A proline in a surface loop was the landmark of this site, with side chains from two of the starting antibody's heavy-chain loops resting against it. The target was a response regulator from Caulobacteraceae, possibly just one domain of it, and the binder was an antibody Fv. All structures and changes in binding described here were predicted by computation, and none was confirmed by measurement.

Target sequence: MRIPSILVIEDEALVALDLEFTLEEMGWSVAGSLGGVGQALAWLDREPCPDAALLDVNLGGETVFPVAKALAARRIPFAFATGYADMVARSDFSAAPTLIKPVDRDLLKQVLDGLLGKPAGAA

Starting design: VH: QVQLQQSGAELVKPGASVKLSCTPSGFPILFHDMQWVKQRPEQGLEWIGRIIPLNGNTKYDPKFQGKATITADTSSNTAYLQLSSLTSEDTAVYYCASYSIFNPMEPAMDYWGQGTTVTVSS VL: DIEMTQSPSSLGVSVGEKVTMSCKSSQNLYSDAFGQNALAWYQQKPGQSPKLLIYWASNRYSGVPDRFTGTGSGTDFTLTISSVKAEDLAVYYCQQYKSSPQTFGAGTKLELK

Co-folded model of the target and the binder:
């Protein structure tokens, strides 16, 4: 079966690398790993759509919400993985899945399975 | 088919409190936006508020601040609505409703409970 | 709060008729974040809980017959039933989910003549 691809938006390089390793261990591919809003928007315009995305809210002083809007417009499912859950709660994306850092590995798997359309009740 | 099971009818006196429950079958509340809606006899629907158990996010209509408290217990897979200081204005059917947070392009309430009737009588 | 106004409050129909009902909001329901109007339609039959019909103003929920059509944008929205069946006799509510608190219209009751 085709391996799902995940876009990672995270500006802290060591956090991004840990996420990439974790996703690959879970059997997913990393479609891209980007640290900025402008980079992410340009990437989405040039590259094939990923199957899902993980977004950190704070990207070096700017927020990720323009990227979330671009993902929504492309109907790409996404979740936030962040220490800034209250910013998500105040945003237009308050109902989106939000994982609070440090991210529980089992919970991350469940959220990504849900975003990719795998039945949660089947686990 | 009803997938949200609500607790039974309540007959209570003014000034009392009640705690209503809502338990899905077939999915964990952890990944739903769990909402509560009030319907007075022969009247329309009023949104009370919601909880997303994944991170504890709550929102309330200001009209229900201090009246309603929404909580969730993921270990029992149950959401709760507590109503305090009951008056005759609180006599209504109370619905729980939800949608999956994995469908952010479908944020409308597609699962509904059967409703719980609360009757406040002196 | 965004006020939702539905009209008419009730509507008498015969089976097979086309019916149209209106929902107007006090503020624009277009969500810039999602590129869609944040409006839903619900059906409530007597003694039953509401059921979702339409979301994002025009998207039919899974299992809803294609005789139900939502249209409109901004502040003006319409639910149309192309050929009413007896099972469609209910109260129809619109609801905005653009802003907290979410709010419902007062409903349009569809009755047999």
């Amino acid at each position: 079966m085709r391996i799902p691809s995940i876009l990672v938006i995270e500006d802290e390089a060591l956090v991004a690398l840990d996420l990439e390793f974790t996703l690959e261990e879970m059997g997913w591919s990393v479609a891209g790993s980007l640290g900025g809003v402008g980079q992410a928007l340009a990437w989405l315009d040039r590259e094939p759509c990923p199957d899902a995305a993980l977004l950190d809210v704070n990207l070096g002083g700017e927020t990720v919400f323009p990227v979330a809007k671009a993902l929504a417009a492309r109907r790409i499912p996404f979740a936030f993985a962040t220490g800034y859950a209250d910013m998500v709660a105040r945003s237009d994306f308050s109902a989106a899945p939000t994982l609070i850092k440090p991210v529980d590995r089992d919970l991350l798997k469940q959220v990504l399975d849900g975003l990719l359309g795998k039945p949660a009740g089947a686990a | 088919q009803v997938q949200l099971q609500q607790s039974g009818a309540e007959l209570v006196k003014p000034g009392a409190s009640v705690k209503l429950s809502c338990t899905p079958s077939g999915f964990p509340i952890l990944f739903h936006d769990m909402q509560w809606v009030k319907q007075r006899p022969e009247q329309g629907l009023e949104w009370i508020g919601r909880i997303i158990p994944l991170n504890g996010n709550t929102k309330y209509d200001p009209k229900f601040q201090g009246k309603a408290t929404i909580t969730a217990d993921t270990s029992s897979n149950t959401a709760y609505l507590q109503l305090s200081s009951l008056t005759s204005e609180d006599t209504a059917v109370y619905y729980c409703a939800s949608y999956s947070i994995f469908n952010p392009m479908e944020p409308a309430m597609d699962y509904w409970g059967q409703g719980t009737t609360v009757t406040v009588s002196s | 709060d965004i006020e939702m106004t539905q009209s008419p409050s009730s509507l008498g129909v015969s089976v097979g008729e086309k019916v149209t009902m209106s929902c107007k909001s006090s503020q624009n329901l277009y969500s810039d974040a999602f590129g869609q109007n944040a409006l839903a339609w619900y059906q409530q039959k007597p003694g039953q809980s509401p059921k979702l019909l339409i979301y994002w103003a025009s998207n039919r929920y899974s299992g809803v017959p294609d005789r139900f059509t939502g249209t409109g944008s901004g502040t003006d929205f319409t639910l149309t039933i192309s050929s009413v069946k007896a099972e469609d006799l209910a109260v129809y509510y619109c609801q905005q989910y653009k802003s907290s608190p979410q709010t419902f219209g007062a409903g349009t009751k569809l009755e047999l003549k």

Numbering runs sequentially along each chain, with no antibody scheme applied. The proline was the target's P97, at the end of a loop stretch beginning at D92, and helices carrying K69 and A72 on one side and L107 to L115 on the other completed the site. Each round made one edit to the baseline, the best design up to that point.

Round 1 tried light-chain A33W in CDR-L1, where the alanine lay against the target's D92 and F93. The variant came out far behind in the prediction. It had no reliable bound structure, so its contacts could not be read, but tryptophan was probably too bulky for a space that had held a methyl group.

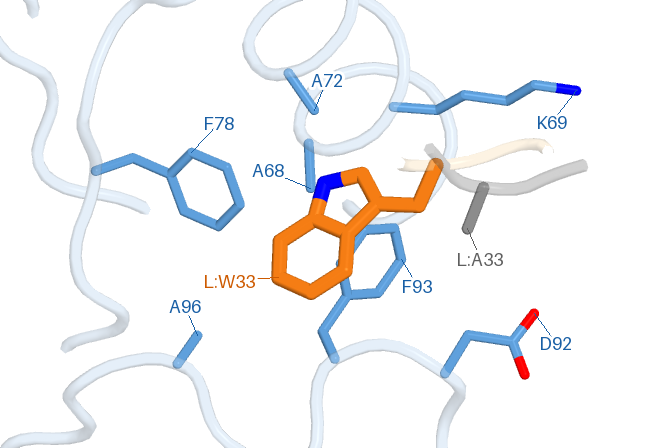
Light-chain A33W near the target's K69, D92 and F93, with the old side chain gray, the new one orange and target residues blue. Only one of the repeated predictions is pictured each time, with dashes for its possible hydrogen bonds; the description keeps to bonds found in a majority of the models.

In round 2, heavy-chain I52F replaced a CDR-H2 isoleucine that touched the target's A95. The predicted effect was strongly negative. The phenylalanine reached both S94 and A95 on the target, while heavy-chain R50 and K59 lost their hydrogen bonds to S94. The larger ring may have disturbed the way the antibody sat on this loop.

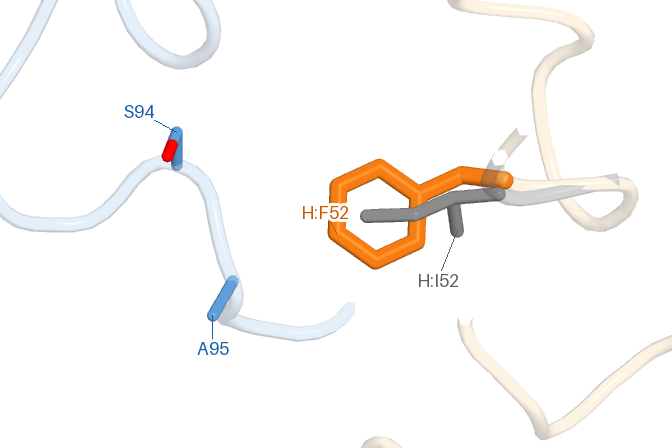
Heavy-chain I52F beside the target's S94 and A95.

Round 3 brought heavy-chain F102K to CDR-H3, where the phenylalanine nestled among the target's P97, V111, G114 and L115. This design fell far behind in the prediction, and no dependable binding position emerged. That patch is nonpolar, so lysine would likely give up the ring's packing and bury a charge with no partner.

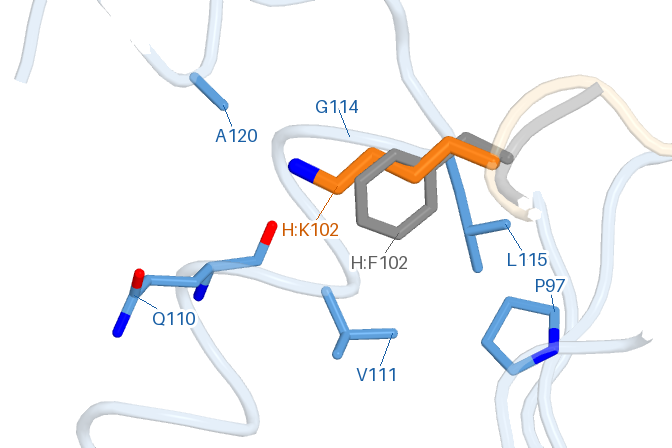
Heavy-chain F102K, laid onto the earlier design's pose, with the target's P97, V111, G114 and L115.

Next door, round 4 tested heavy-chain I101V on another side chain resting against the target's P97. The predicted effect was negative. Valine still touched the proline, but with one carbon fewer it presumably covered the ring less well.

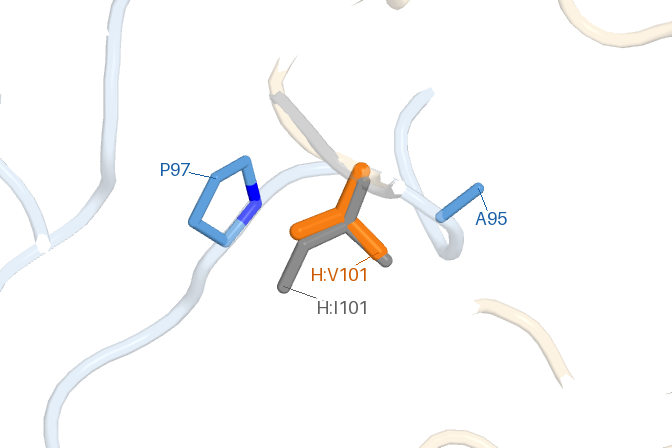
Heavy-chain I101V with the target's A95 and P97.

Round 5 made the same substitution in CDR-H1, heavy-chain I29V, at a residue with no lasting contact with the target. The variant came out level with the baseline in the prediction. Valine made no contact either, so the missing carbon apparently mattered little away from the interface.

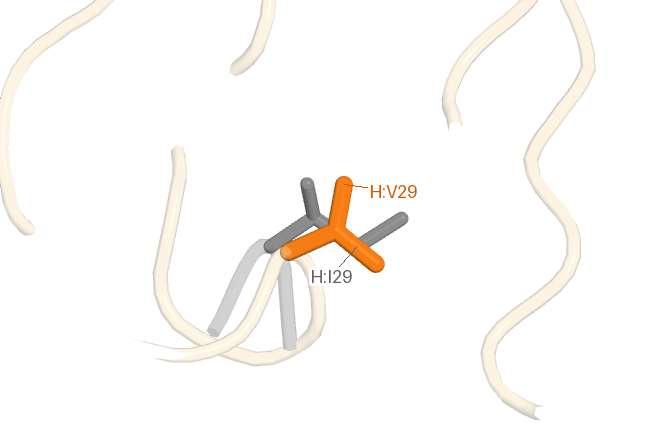
Heavy-chain I29V, with no target residue near enough to draw.

Heavy-chain T58I, in round 6, changed a CDR-H2 threonine that also stood clear of the target. It came out ahead in the prediction and became the baseline. The isoleucine made no steady contact itself, but heavy-chain N55 now hydrogen-bonded to the backbone of the target's A96 and T98 and leaned on T98. The benefit was probably indirect, with CDR-H2 settling where N55 could meet the edge of the target's strand.

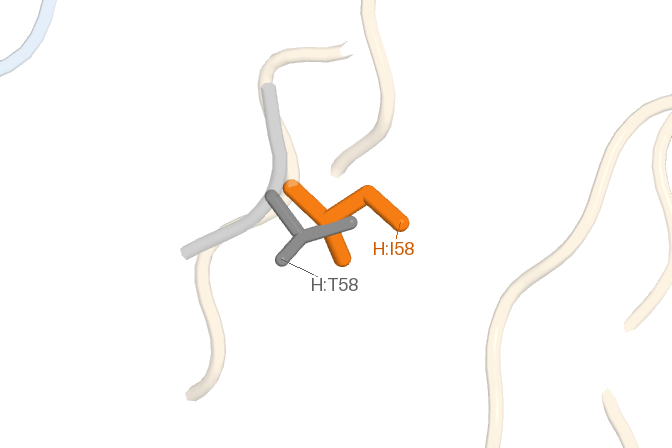
Heavy-chain T58I, with no target residue in drawing range.

Round 7 turned to light-chain D32S, replacing the CDR-L1 aspartate that formed a salt bridge with the target's K69. The predicted effect was neutral, and the aspartate stayed. Serine only grazed K69, which suggested that the bridge had contributed little, as is common for charge pairs that compete with water.

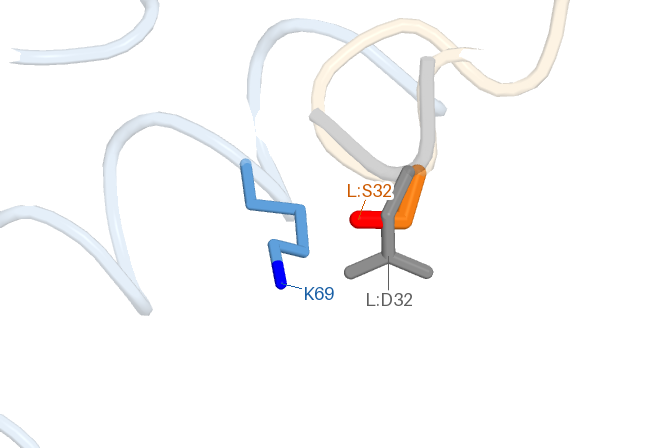
Light-chain D32S opposite the target's K69.

Round 8 applied heavy-chain F102D to the ring lying on the target's P97, V111, G114 and L115. The predicted effect was strongly negative, and the complex could not be modelled with confidence. Since charges of both signs had fared badly here, the likely requirement was a large nonpolar side chain.

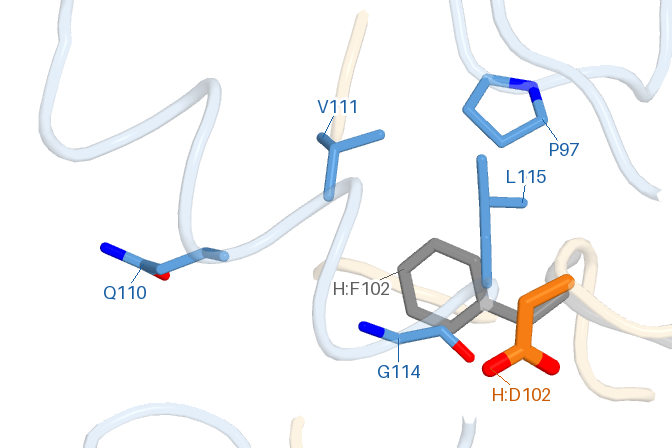
Heavy-chain F102D with the target's P97, V111, G114 and L115.

In round 9, heavy-chain G56R put a long side chain on a CDR-H2 glycine that had no regular contact with the target. The variant came out ahead in the prediction, and the edit joined T58I in the baseline. The arginine lay against the target's I100 and heavy-chain L54 picked up the target's T98, although heavy-chain N57 lost a hydrogen bond to the backbone of the target's S94. Arginine's hydrocarbon stem can cover a nonpolar residue while its charged tip stays in water, which may explain the gain.

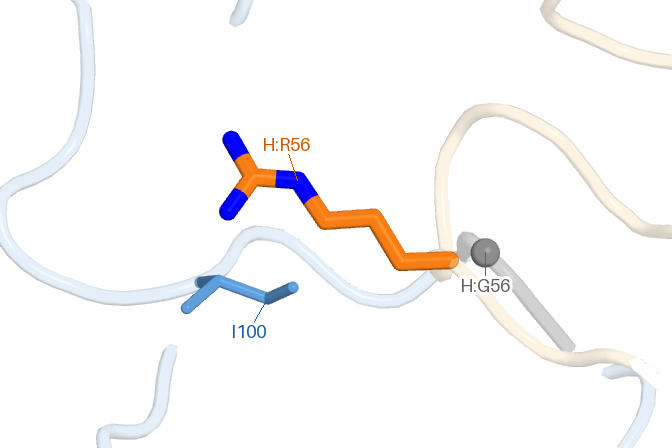
Heavy-chain G56R beside the target's I100.

Round 10 tried light-chain A33L, again replacing the alanine against the target's D92 and F93. It landed far behind in the prediction. Leucine kept those contacts and added the target's K69, and heavy-chain N57 regained its backbone bond. However, light-chain F34 came off the target's F93 and light-chain D32 lost its salt bridge. That bridge had looked dispensable, so crowding of CDR-L1 was the likelier cause, which would also fit the tryptophan result.

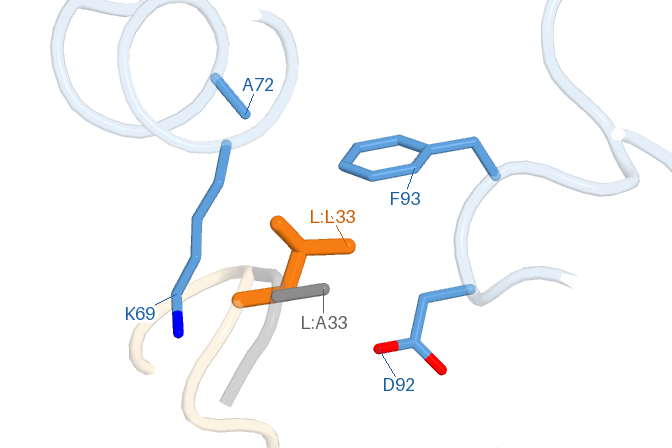
Light-chain A33L among the target's K69, A72, D92 and F93.

Round 11 was light-chain K98R, at a CDR-L3 lysine that did not consistently reach the target. The design ran even with the baseline in the prediction and was not kept. Arginine did form a salt bridge with the target's D92, but the pairing may only have repaid the cost of drawing both charges out of water.

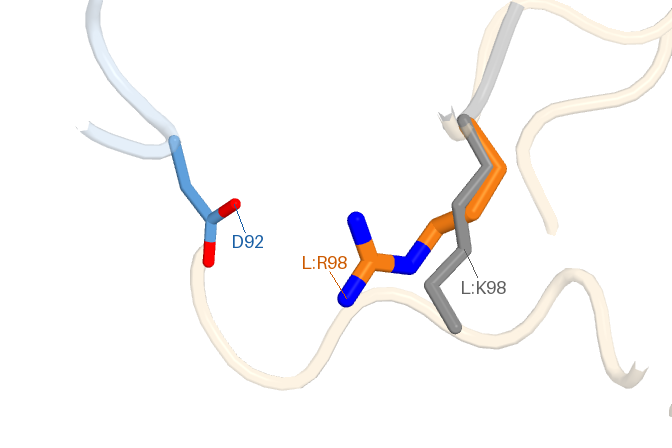
Light-chain K98R with the target's D92.

Heavy-chain P28I followed in round 12, replacing a CDR-H1 proline that in this baseline touched A120, near the target's C-terminus. The predicted effect was negligible. Isoleucine merely brushed the target's Q110 and A120, probably too lightly to matter.

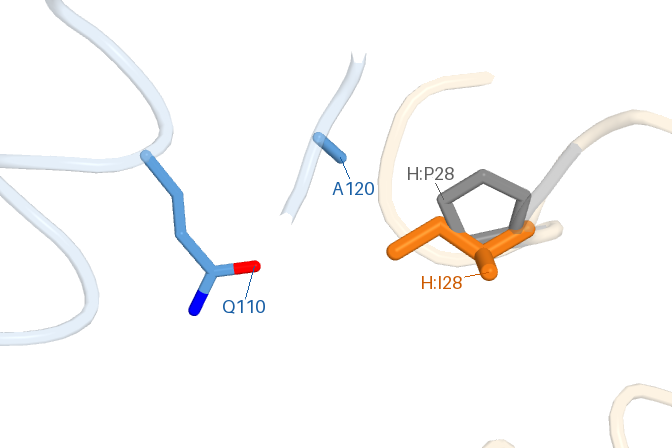
Heavy-chain P28I near the target's Q110 and A120.

Round 13 tested heavy-chain P28M on that same proline beside the target's A120. This variant came out level in the prediction, so the proline remained. Methionine, though longer and more flexible, also just skimmed the target's Q110 and A120, suggesting that this rim offered little to grip.

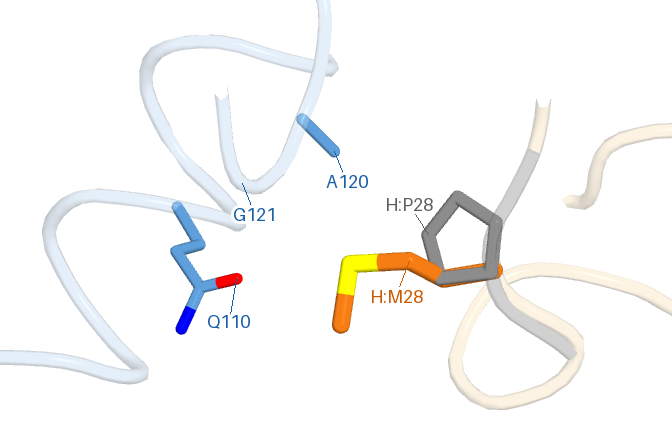
Heavy-chain P28M near the target's Q110, A120 and G121.

In round 14, heavy-chain P104F changed a CDR-H3 proline that had no persistent contact with the target. The predicted effect was positive, and the edit was carried forward. The new ring settled against the target's F78, A95, A96 and P97, while heavy-chain Y99 gained contact with the target's A95 and heavy-chain M105 with its A72 and R75. Phenylalanine appeared to fill an unused nonpolar hollow, and removing the proline may also have let the loop adjust.

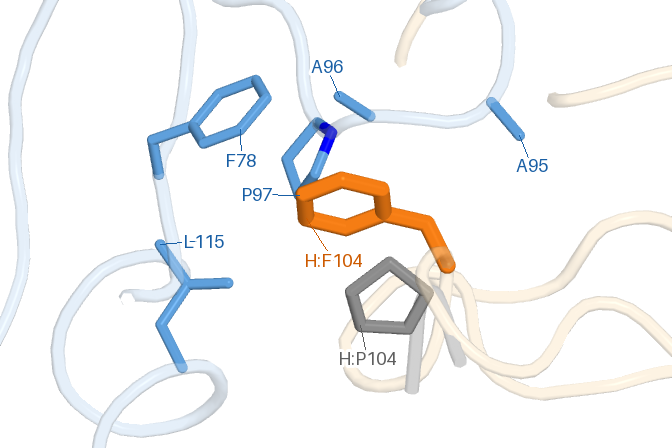
Heavy-chain P104F with the target's F78, A95, A96 and P97.

Round 15 used heavy-chain R50G to remove the CDR-H2 side chain that hydrogen-bonded to the target's S94. The variant finished neither ahead nor behind in the prediction, and the arginine was retained. Glycine made no contact, heavy-chain I52 came away from the target's A95, and heavy-chain E106 lost a salt bridge with the target's R75. These contacts seemed to carry little weight, so the loss of R50's bond was probably not what had hurt I52F.

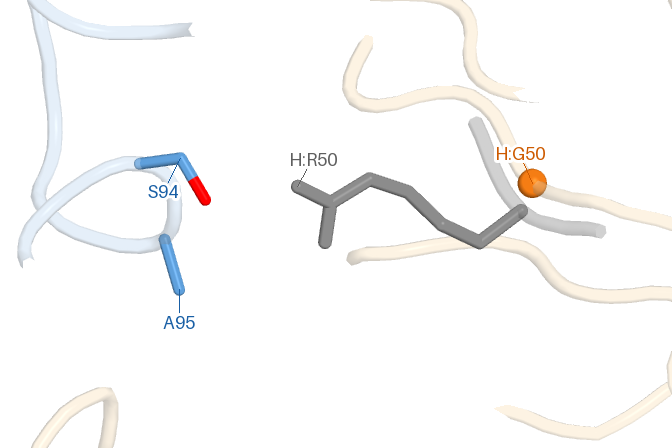
Heavy-chain R50G near the target's S94 and A95.

Round 16 repeated heavy-chain I29V on the updated baseline, where the isoleucine still sat away from the target. The predicted effect was neutral, and the edit was dropped. As before, valine had no steady contact, so there was probably little at stake.

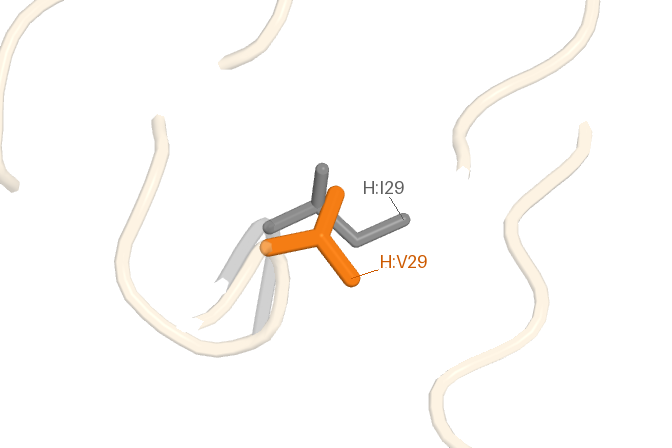
Heavy-chain I29V, with no target residue close enough to show.

The best design overall was heavy-chain T58I/G56R/P104F with the light chain unchanged. It came out far ahead of the starting design in the prediction, with a confidently modelled interface.

Final design: VH: QVQLQQSGAELVKPGASVKLSCTPSGFPILFHDMQWVKQRPEQGLEWIGRIIPLNRNIKYDPKFQGKATITADTSSNTAYLQLSSLTSEDTAVYYCASYSIFNFMEPAMDYWGQGTTVTVSS VL: DIEMTQSPSSLGVSVGEKVTMSCKSSQNLYSDAFGQNALAWYQQKPGQSPKLLIYWASNRYSGVPDRFTGTGSGTDFTLTISSVKAEDLAVYYCQQYKSSPQTFGAGTKLELK

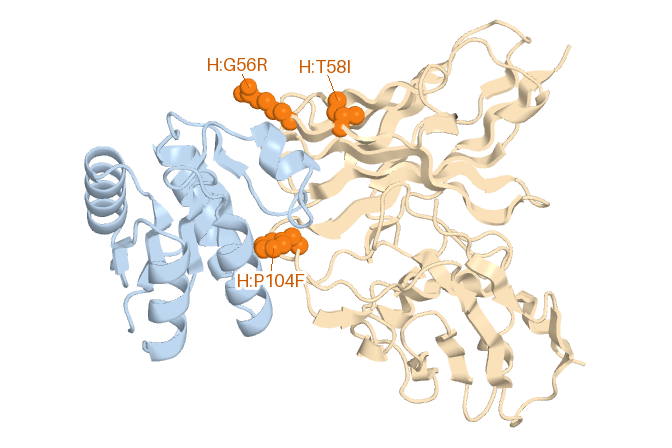
The whole final complex, with the target pale blue, the binder pale orange and the side chains that differ from the start as orange spheres.

For this target, the predictions favored nonpolar packing around its P97, supplied by CDR-H3. That meant phenylalanine at heavy-chain 102 against the target's V111, G114 and L115, another at heavy-chain 104 toward its F78, and isoleucine over valine at heavy-chain 101. In CDR-H2 they favored isoleucine at 58, which accompanied hydrogen bonds from heavy-chain N55 to the target's backbone, and arginine at 56 along the target's I100. Heavy-chain F31 and L54 and light-chain F34 also lined the modelled interface, but were never varied.

The predictions weighed against a charge at heavy-chain 102, a bulky ring at heavy-chain 52, and large side chains at light-chain 33, where alanine fitted against the target's D92 and F93. Salt bridges to the target's K69 and D92 made little predicted difference, so the better prospects lay in covering its open nonpolar surface without crowding the places that already fitted.